# Nanobody substitutions at the surface of a peptidase C39-like domain

The surface this nanobody covers runs from a pair of short helical stretches and their connecting loop across to several strands, mixing aromatic and aliphatic side chains with charged ones. It belongs to a peptidase C39-like domain-containing protein from Bertelyvirus.

Target sequence: MPSERKYVILRTVETPVEEEKERIARKMGKAWRWQTQRLHDKDAGVEGNCTTVALASLLAMPVSHVPDFITLYPDAGEFWFAIERWVAEQGYHLQLMRKEFAPRTLYLASGPSPRDAELSHMVIMQDGKLYHDPHPSGAGITEVRHVWILLPTDPGKLRIF

Starting nanobody: QVQLQESGGGLEQPGGSLRLSCATSGVTSGILAVGWYRQAPGKQRELVATFFPRIGTDYADFVEGRFTISRDNAKNTVYLQMNGLRPEDTAVYYCHAWVIDAERGVFAEYWGQGTQVTVSS

Predicted starting complex, target first:
Amino acid sequence: MPSERKYVILRTVETPVEEEKERIARKMGKAWRWQTQRLHDKDAGVEGNCTTVALASLLAMPVSHVPDFITLYPDAGEFWFAIERWVAEQGYHLQLMRKEFAPRTLYLASGPSPRDAELSHMVIMQDGKLYHDPHPSGAGITEVRHVWILLPTDPGKLRIF
Amino acid sequence: QVQLQESGGGLEQPGGSLRLSCATSGVTSGILAVGWYRQAPGKQRELVATFFPRIGTDYADFVEGRFTISRDNAKNTVYLQMNGLRPEDTAVYYCHAWVIDAERGVFAEYWGQGTQVTVSS
């Protein structure tokens, strides 16, 4: 039934996150879902497209289908506008939440990189715990600074993360 | 070089007001978020308020409507208007900016050196 194919979260898990991620992706027919960002050689740990990869993974879309926002929109005002508009075209509103907001659904979080505290990094979290890190190290962020959720605006694109 | 310079701190009485300023310079690609954190002696640094251009503002619960963040785009300055000051507001207040480094394709965070706010008991 169509509703089963749109649901990815079966329970809050005490088991290894990697096993649960893989299981959910396989049930959706998207074993490629949890994607890895490109790395920039300079200064090790440069997260050039972590936002694009985190969004792509969360929305279960190939990275190639999500704009490389930081490259395309290097002006901060344009950056926020571009993400907001693109996410709206996908049927969602990107909603800023208090940094303490930690629902049992999947959400985006940003904060200092464990590789370089002056750099910011974005990851997917669940219930206050790291769920997917676009960086291959899997080290997450050292502190949650900002939290965002995707709120559906189109009933036909509703899904439960 | 990105620099954040805070000013406007000082000594105030309970119920008094202060306005903190954070002047930003050296930001070529603009600011994703800018705001204020505070750190009292023996405590961890905590969020006070963050302004996200075009998105909105996030205030900590302890603000309870007493503080207001605002921005003067022409001066590249963010303000924190602090009203109804209490002794527990005593802390060093830090400006914090989240920016795009377009040349490196990364996001970066910068901190000011802080400005002391003291509210006498």
């Amino acid at each position: 039934m169509p509703s089963e194919r749109k649901y990815v979260i079966l329970r809050t898990v005490e088991t290894p996150v990697e096993e649960e991620k893989e299981r959910i992706a396989r049930k959706m027919g998207k074993a490629w879902r949890w994607q890895t960002q490109r790395l920039h050689d300079k200064d090790a740990g440069v997260e050039g497209n972590c936002t694009t990869v985190a969004l792509a993974s969360l929305l279960a879309m190939p990275v190639s289908h999500v704009p490389d926002f930081i490259t395309l929109y290097p002006d901060a005002g344009e950056f926020w506008f571009a993400i907001e508009r693109w996410v709206a075209e996908q049927g969602y509103h990107l909603q800023l939440m208090r940094k303490e907001f930690a629902p049992r659904t999947l959400y985006l979080a940003s904060g200092p990189s464990p590789r370089d505290a002056e750099l910011s990094h974005m990851v997917i979290m669940q219930d206050g715990k790291l769920y997917h890190d676009p960086h291959p190290s899997g080290a997450g962020i050292t502190e949650v600074r900002h939290v965002w959720i995707l709120l559906p605006t189109d009933p036909g694109k509703l899904r439960i993360f | 070089q990105v620099q954040l310079q805070e000013s406007g701190g000082g000594l105030e009485q309970p119920g008094g007001s202060l306005r903190l300023s954070c002047a930003t310079s050296g930001v070529t690609s603009g600011i994703l978020a800018v705001g204020w954190y505070r750190q009292a002696p023996g405590k961890q640094r905590e969020l006070v308020a963050t302004f996200f251009p075009r998105i909105g503002t996030d205030y900590a619960d302890f603000v309870e409507g007493r503080f207001t963040i605002s921005r003067d785009n022409a001066k590249n300055t963010v303000y924190l208007q602090m009203n109804g000051l209490r002794p527990e507001d005593t802390a060093v207040y830090y400006c914090h900016a989240w920016v795009i480094d377009a040349e490196r394709g990364v996001f970066a965070e910068y901190w000011g050196q802080g400005t002391q706010v003291t509210v006498s008991s």

All structures here are computed, not measured, and every gain, loss or tie is likewise a computational prediction. Numbering is sequential along each chain, not an antibody scheme. Each variant is compared with the parent, meaning the best design so far.

## CDR2 and CDR3 around target W80 and P74

P53V is strongly disfavored by the calculation. The binder's P53, in CDR2, only grazes target W80, and the variant has no reliable pose. So small a contact does not explain the result, though removing proline may change the loop's shape.

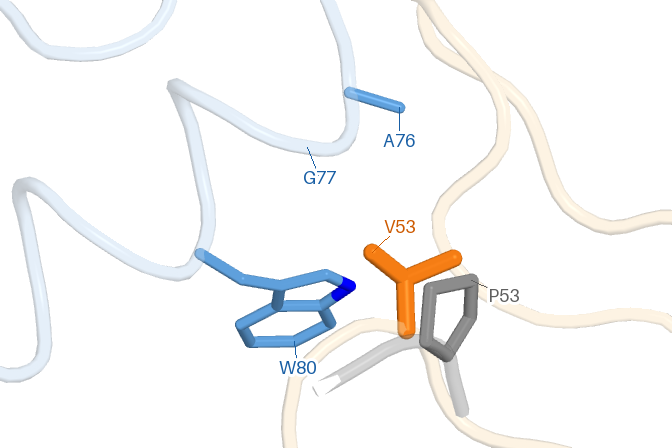
P53V overlaid on the parent's pose near target A76, G77 and W80, with the old side chain gray, the new one orange and target residues blue. These views use one predicted model apiece and draw its polar contacts as dashes; the text counts only contacts that most of the models share.

With P53V/A102P, computed binding drops sharply. A102, in CDR3, rests against target P74 in the parent. No dependable pose emerges, and since P53V does this alone, we learn little about the new proline.

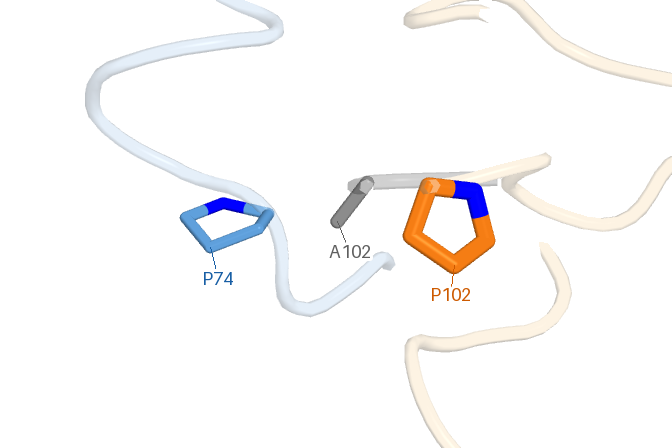
A102P overlaid on the parent's pose beside target P74.

D58W/I100S is predicted to be very harmful. The binder's D58 merely brushes target R98, whereas I100 nestles among target I70, P74, A76 and F79. Serine would leave that nonpolar patch poorly covered, but the bulky tryptophan could also be responsible, and the variant's placement is uncertain.

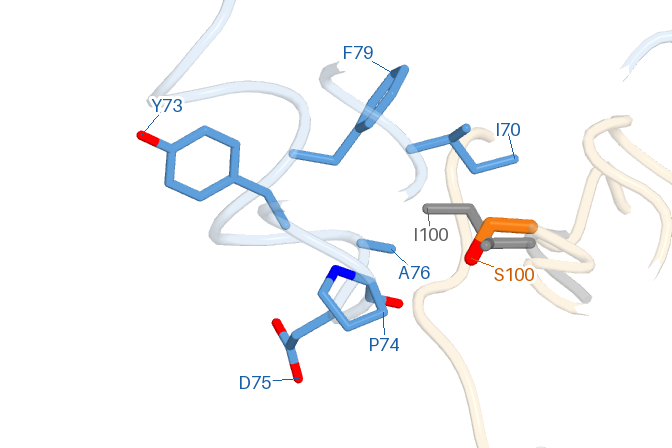
I100S overlaid on the parent's pose among target I70, P74, A76 and F79.

I55S is computed to be highly unfavorable, leaving no trustworthy pose. In the parent, this CDR2 isoleucine lies against target W80 and L96. A small hydroxyl side chain probably cannot replace that hydrophobic contact.

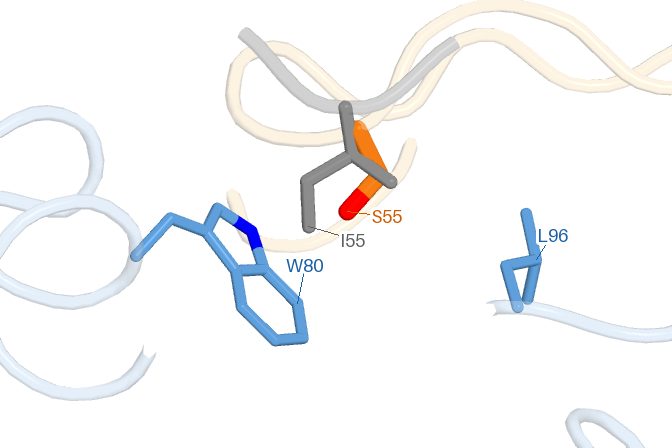
I55S overlaid on the parent's pose next to target W80 and L96.

For G105L, computed binding goes down a long way. G105 in CDR3 lightly touches target E47, G48 and I70. Leucine may crowd them, or the turn may need glycine's flexibility; without a settled pose, we cannot tell which.

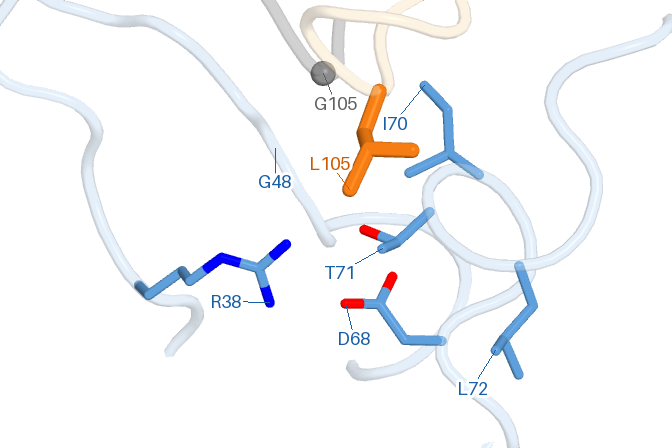
G105L overlaid on the parent's pose near target G48, I70 and T71.

## The surface around target F79 and the neighboring strands

The calculation heavily disfavors L32N and finds no convincing pose for it. The binder's L32, in CDR1, sits against target A76, F79 and W80, and its backbone hydrogen-bonds to W80. Asparagine is similar in size but polar, so this spot likely wants a hydrocarbon side chain.

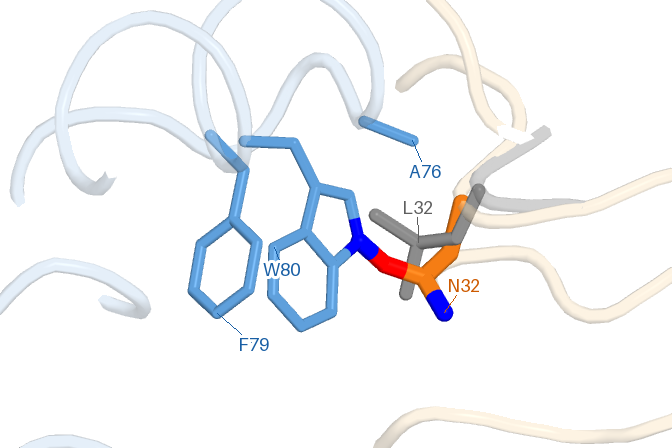
L32N with target A76, F79 and W80.

L32I/R54A is predicted to be very harmful. Isoleucine keeps position 32 hydrophobic but branches closer to the backbone, while alanine removes the long side chain that R54 lays over target G77 and F81. Either could account for the unresolved pose.

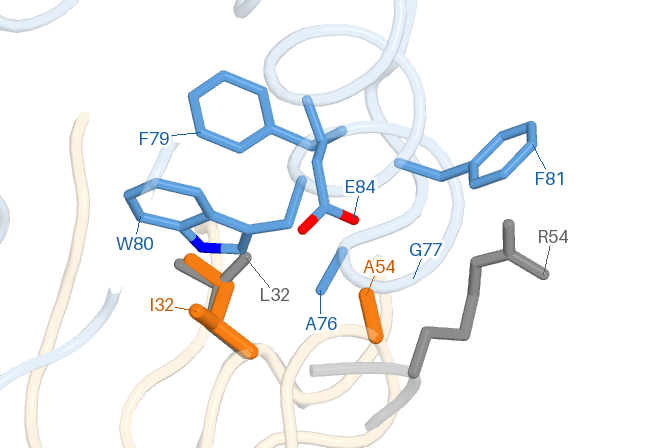
L32I/R54A with target A76, G77, F79, W80 and F81.

Computed binding falls steeply with H96W/W98Y, and the pose becomes unreliable. The binder's H96 hardly reaches target R145, but W98 contacts target W80, H146 and W148 and also hydrogen-bonds to S120. Tyrosine may not reproduce the indole's fit, although added bulk at 96 is another suspect.

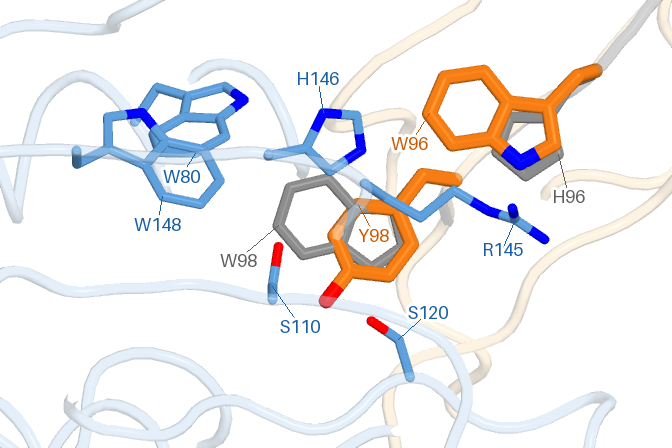
H96W/W98Y overlaid on the parent's pose near target W80, S120, R145, H146 and W148.

L32K/Y59F is computed to be strongly unfavorable, with no clear pose. The binder's Y59 bonds to target R98 through its backbone, which phenylalanine could still do. A charge in leucine's nonpolar site is the likelier problem, consistent with L32N, but it is not isolated here.

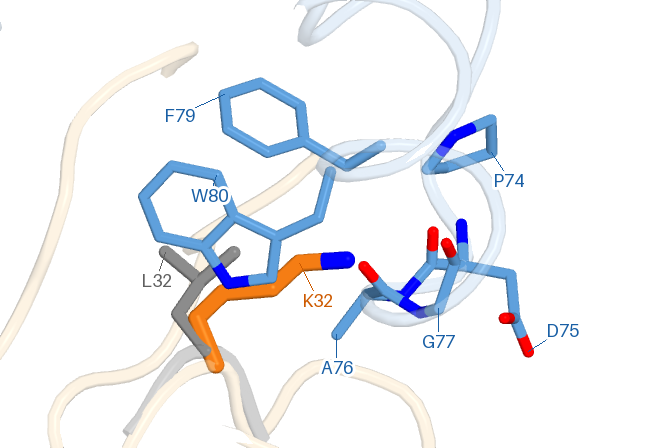
L32K overlaid on the parent's pose near target A76, F79 and W80.

G30Q/F107E sends computed binding far down. The binder's G30 just skims target A76, while F107 fits against target T51, I70, F79 and S120, pairing backbones with S120. Glutamate would put a charge in a largely nonpolar pocket. That seems costly, though the pose is undetermined and G30Q may contribute.

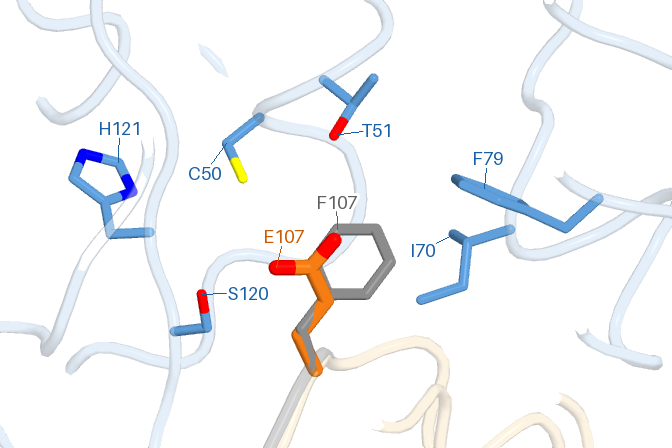
F107E overlaid on the parent's pose among target T51, I70, F79 and S120.

## The loops along target P74 and L119

S29N/V106S is strongly favored by the calculation and becomes the parent. N29 keeps serine's backbone hydrogen bond with target A76 and adds contact with P74. At binder position 106, valine's packing against target V46 and L119 gives way to a hydrogen bond from serine to the backbone of S120.

Nearby, the binder's R104 gains contacts with target H40 and L119 and a salt bridge to D116, while I100 loses touch with I70. CDR3 appears to resettle, but neither substitution can take sole credit.

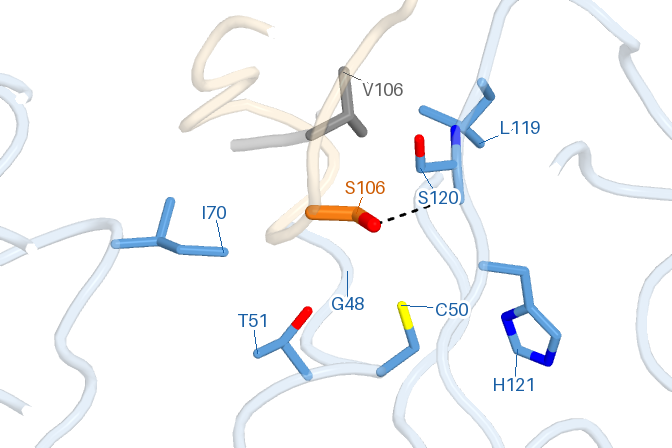
V106S near target T51, I70, L119 and S120.

A102P is predicted to be harmless, with no real gain, so the parent stays. Alanine grazes target E47, I70 and T71; proline grazes H40 and E47. Changes elsewhere may cancel out: binder N29, T50 and F52 gain contacts, while D58 loses a salt bridge to target R98 and W98 loses its hydrogen bond to target S120 and its packing on H146.

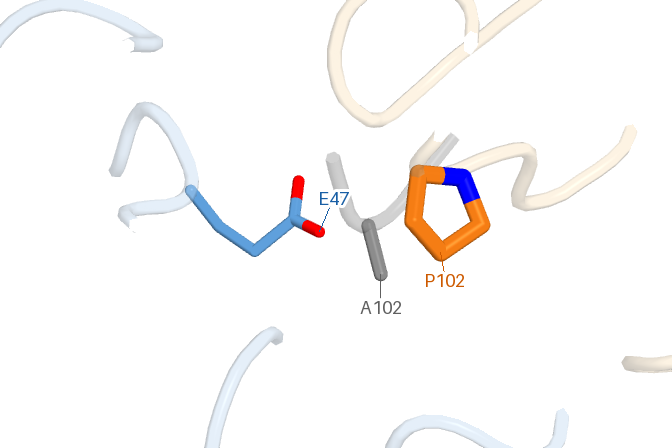
A102P near target E47, with the parent overlaid on the variant's pose.

With L32V/E103L/E109G, computed binding goes down sharply. The nanobody adopts a different pose, with position 32 leaving target A76, F79 and W80 for Q95 and L151. The binder's E103 makes only glancing contacts, and leucine there holds none steadily.

E109 has more to lose: a salt bridge to target R145, a hydrogen bond to S120 and backbone pairing with E118. Glycine merely brushes target R5 and K6. Losing the carboxylate or shortening L32 could each dislodge the binder.

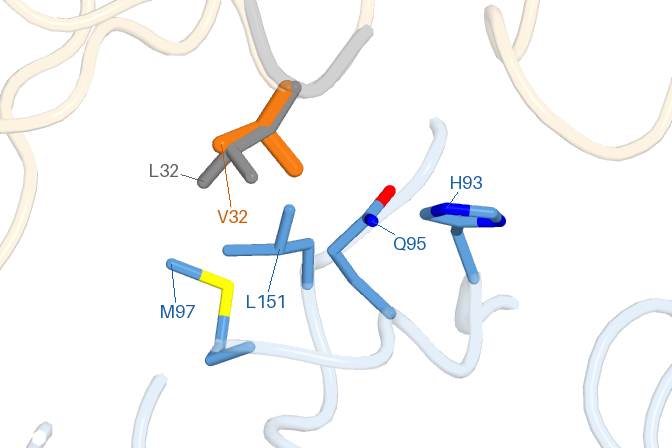
L32V near target Q95 and L151, with the parent overlaid on the variant's pose.

P53V, now on the S29N/V106S parent, is predicted to be helpful and is carried forward. Proline grazes target W80, and valine grazes both A76 and W80, which hardly explains the gain. The same substitution is strongly disfavored in the starting design, so its effect apparently depends on the other loops.

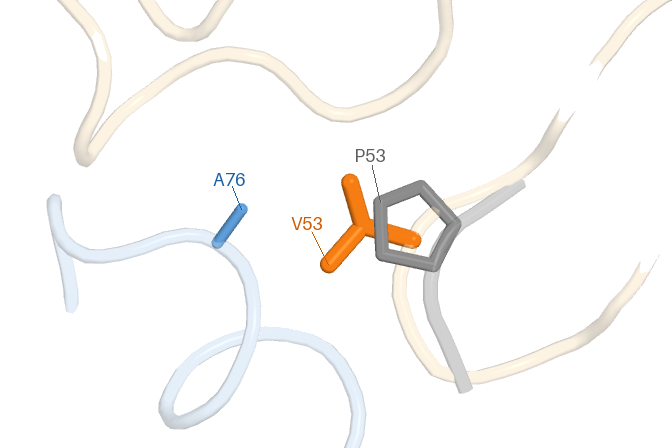
P53V beside target A76.

G30S/D101A/A102P is computed to be favorable and is kept. S30, like glycine, only skims target P74 and A76, and A101 retains aspartate's light touch on I70 but not L119. P102 now rests on target I70 and P74, which alanine only grazes.

The binder's I100 gains packing with target I70 and A76, and E109 with R145, while D58 and R104 give up some contacts. Better coverage of the nonpolar patch is a plausible cause, but A102P alone is neutral on an earlier parent, so no single substitution can be credited.

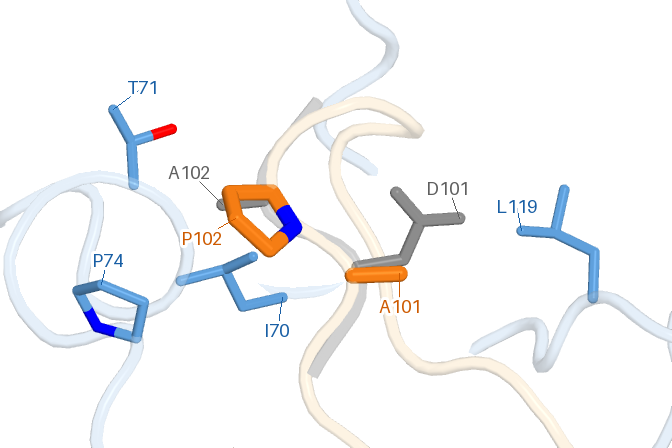
D101A/A102P near target I70, T71, P74 and L119.

## The whole interface

The best design is S29N/G30S/P53V/D101A/A102P/V106S. Its computed binding is far above the starting design's, and its interface is modelled with confidence.

Final nanobody: QVQLQESGGGLEQPGGSLRLSCATSGVTNSILAVGWYRQAPGKQRELVATFFVRIGTDYADFVEGRFTISRDNAKNTVYLQMNGLRPEDTAVYYCHAWVIAPERGSFAEYWGQGTQVTVSS

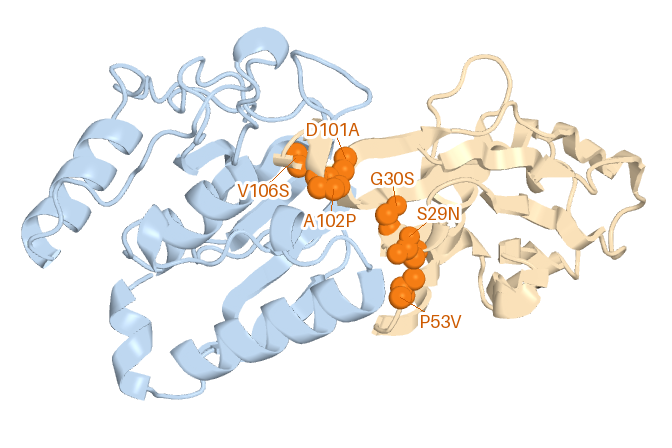
The final complex, with the target pale blue, the binder pale orange and side chains that differ from the start as orange spheres.

The predictions favor hydrophobic coverage of target I70, P74, A76, F79 and W80, supplied by binder L32, I55, I100, P102 and F107. The aromatic F52 and W98 cover the strands around target H146, and R54 lies over F81.

Around that core, they favor designs with specific polar partners: binder N29 at target D75 and A76, a small hydroxyl at 106 for the S120 backbone, E109 for R145, and D58 and D61 for target R98. Many of these preferences rest on contacts or combined substitutions.

The predictions most clearly disfavor polar replacements for binder L32 and I55, and bulk at G105. Polar side chains at 100 or 107 also look risky. Positions 53 and 102 are best judged afresh on each parent.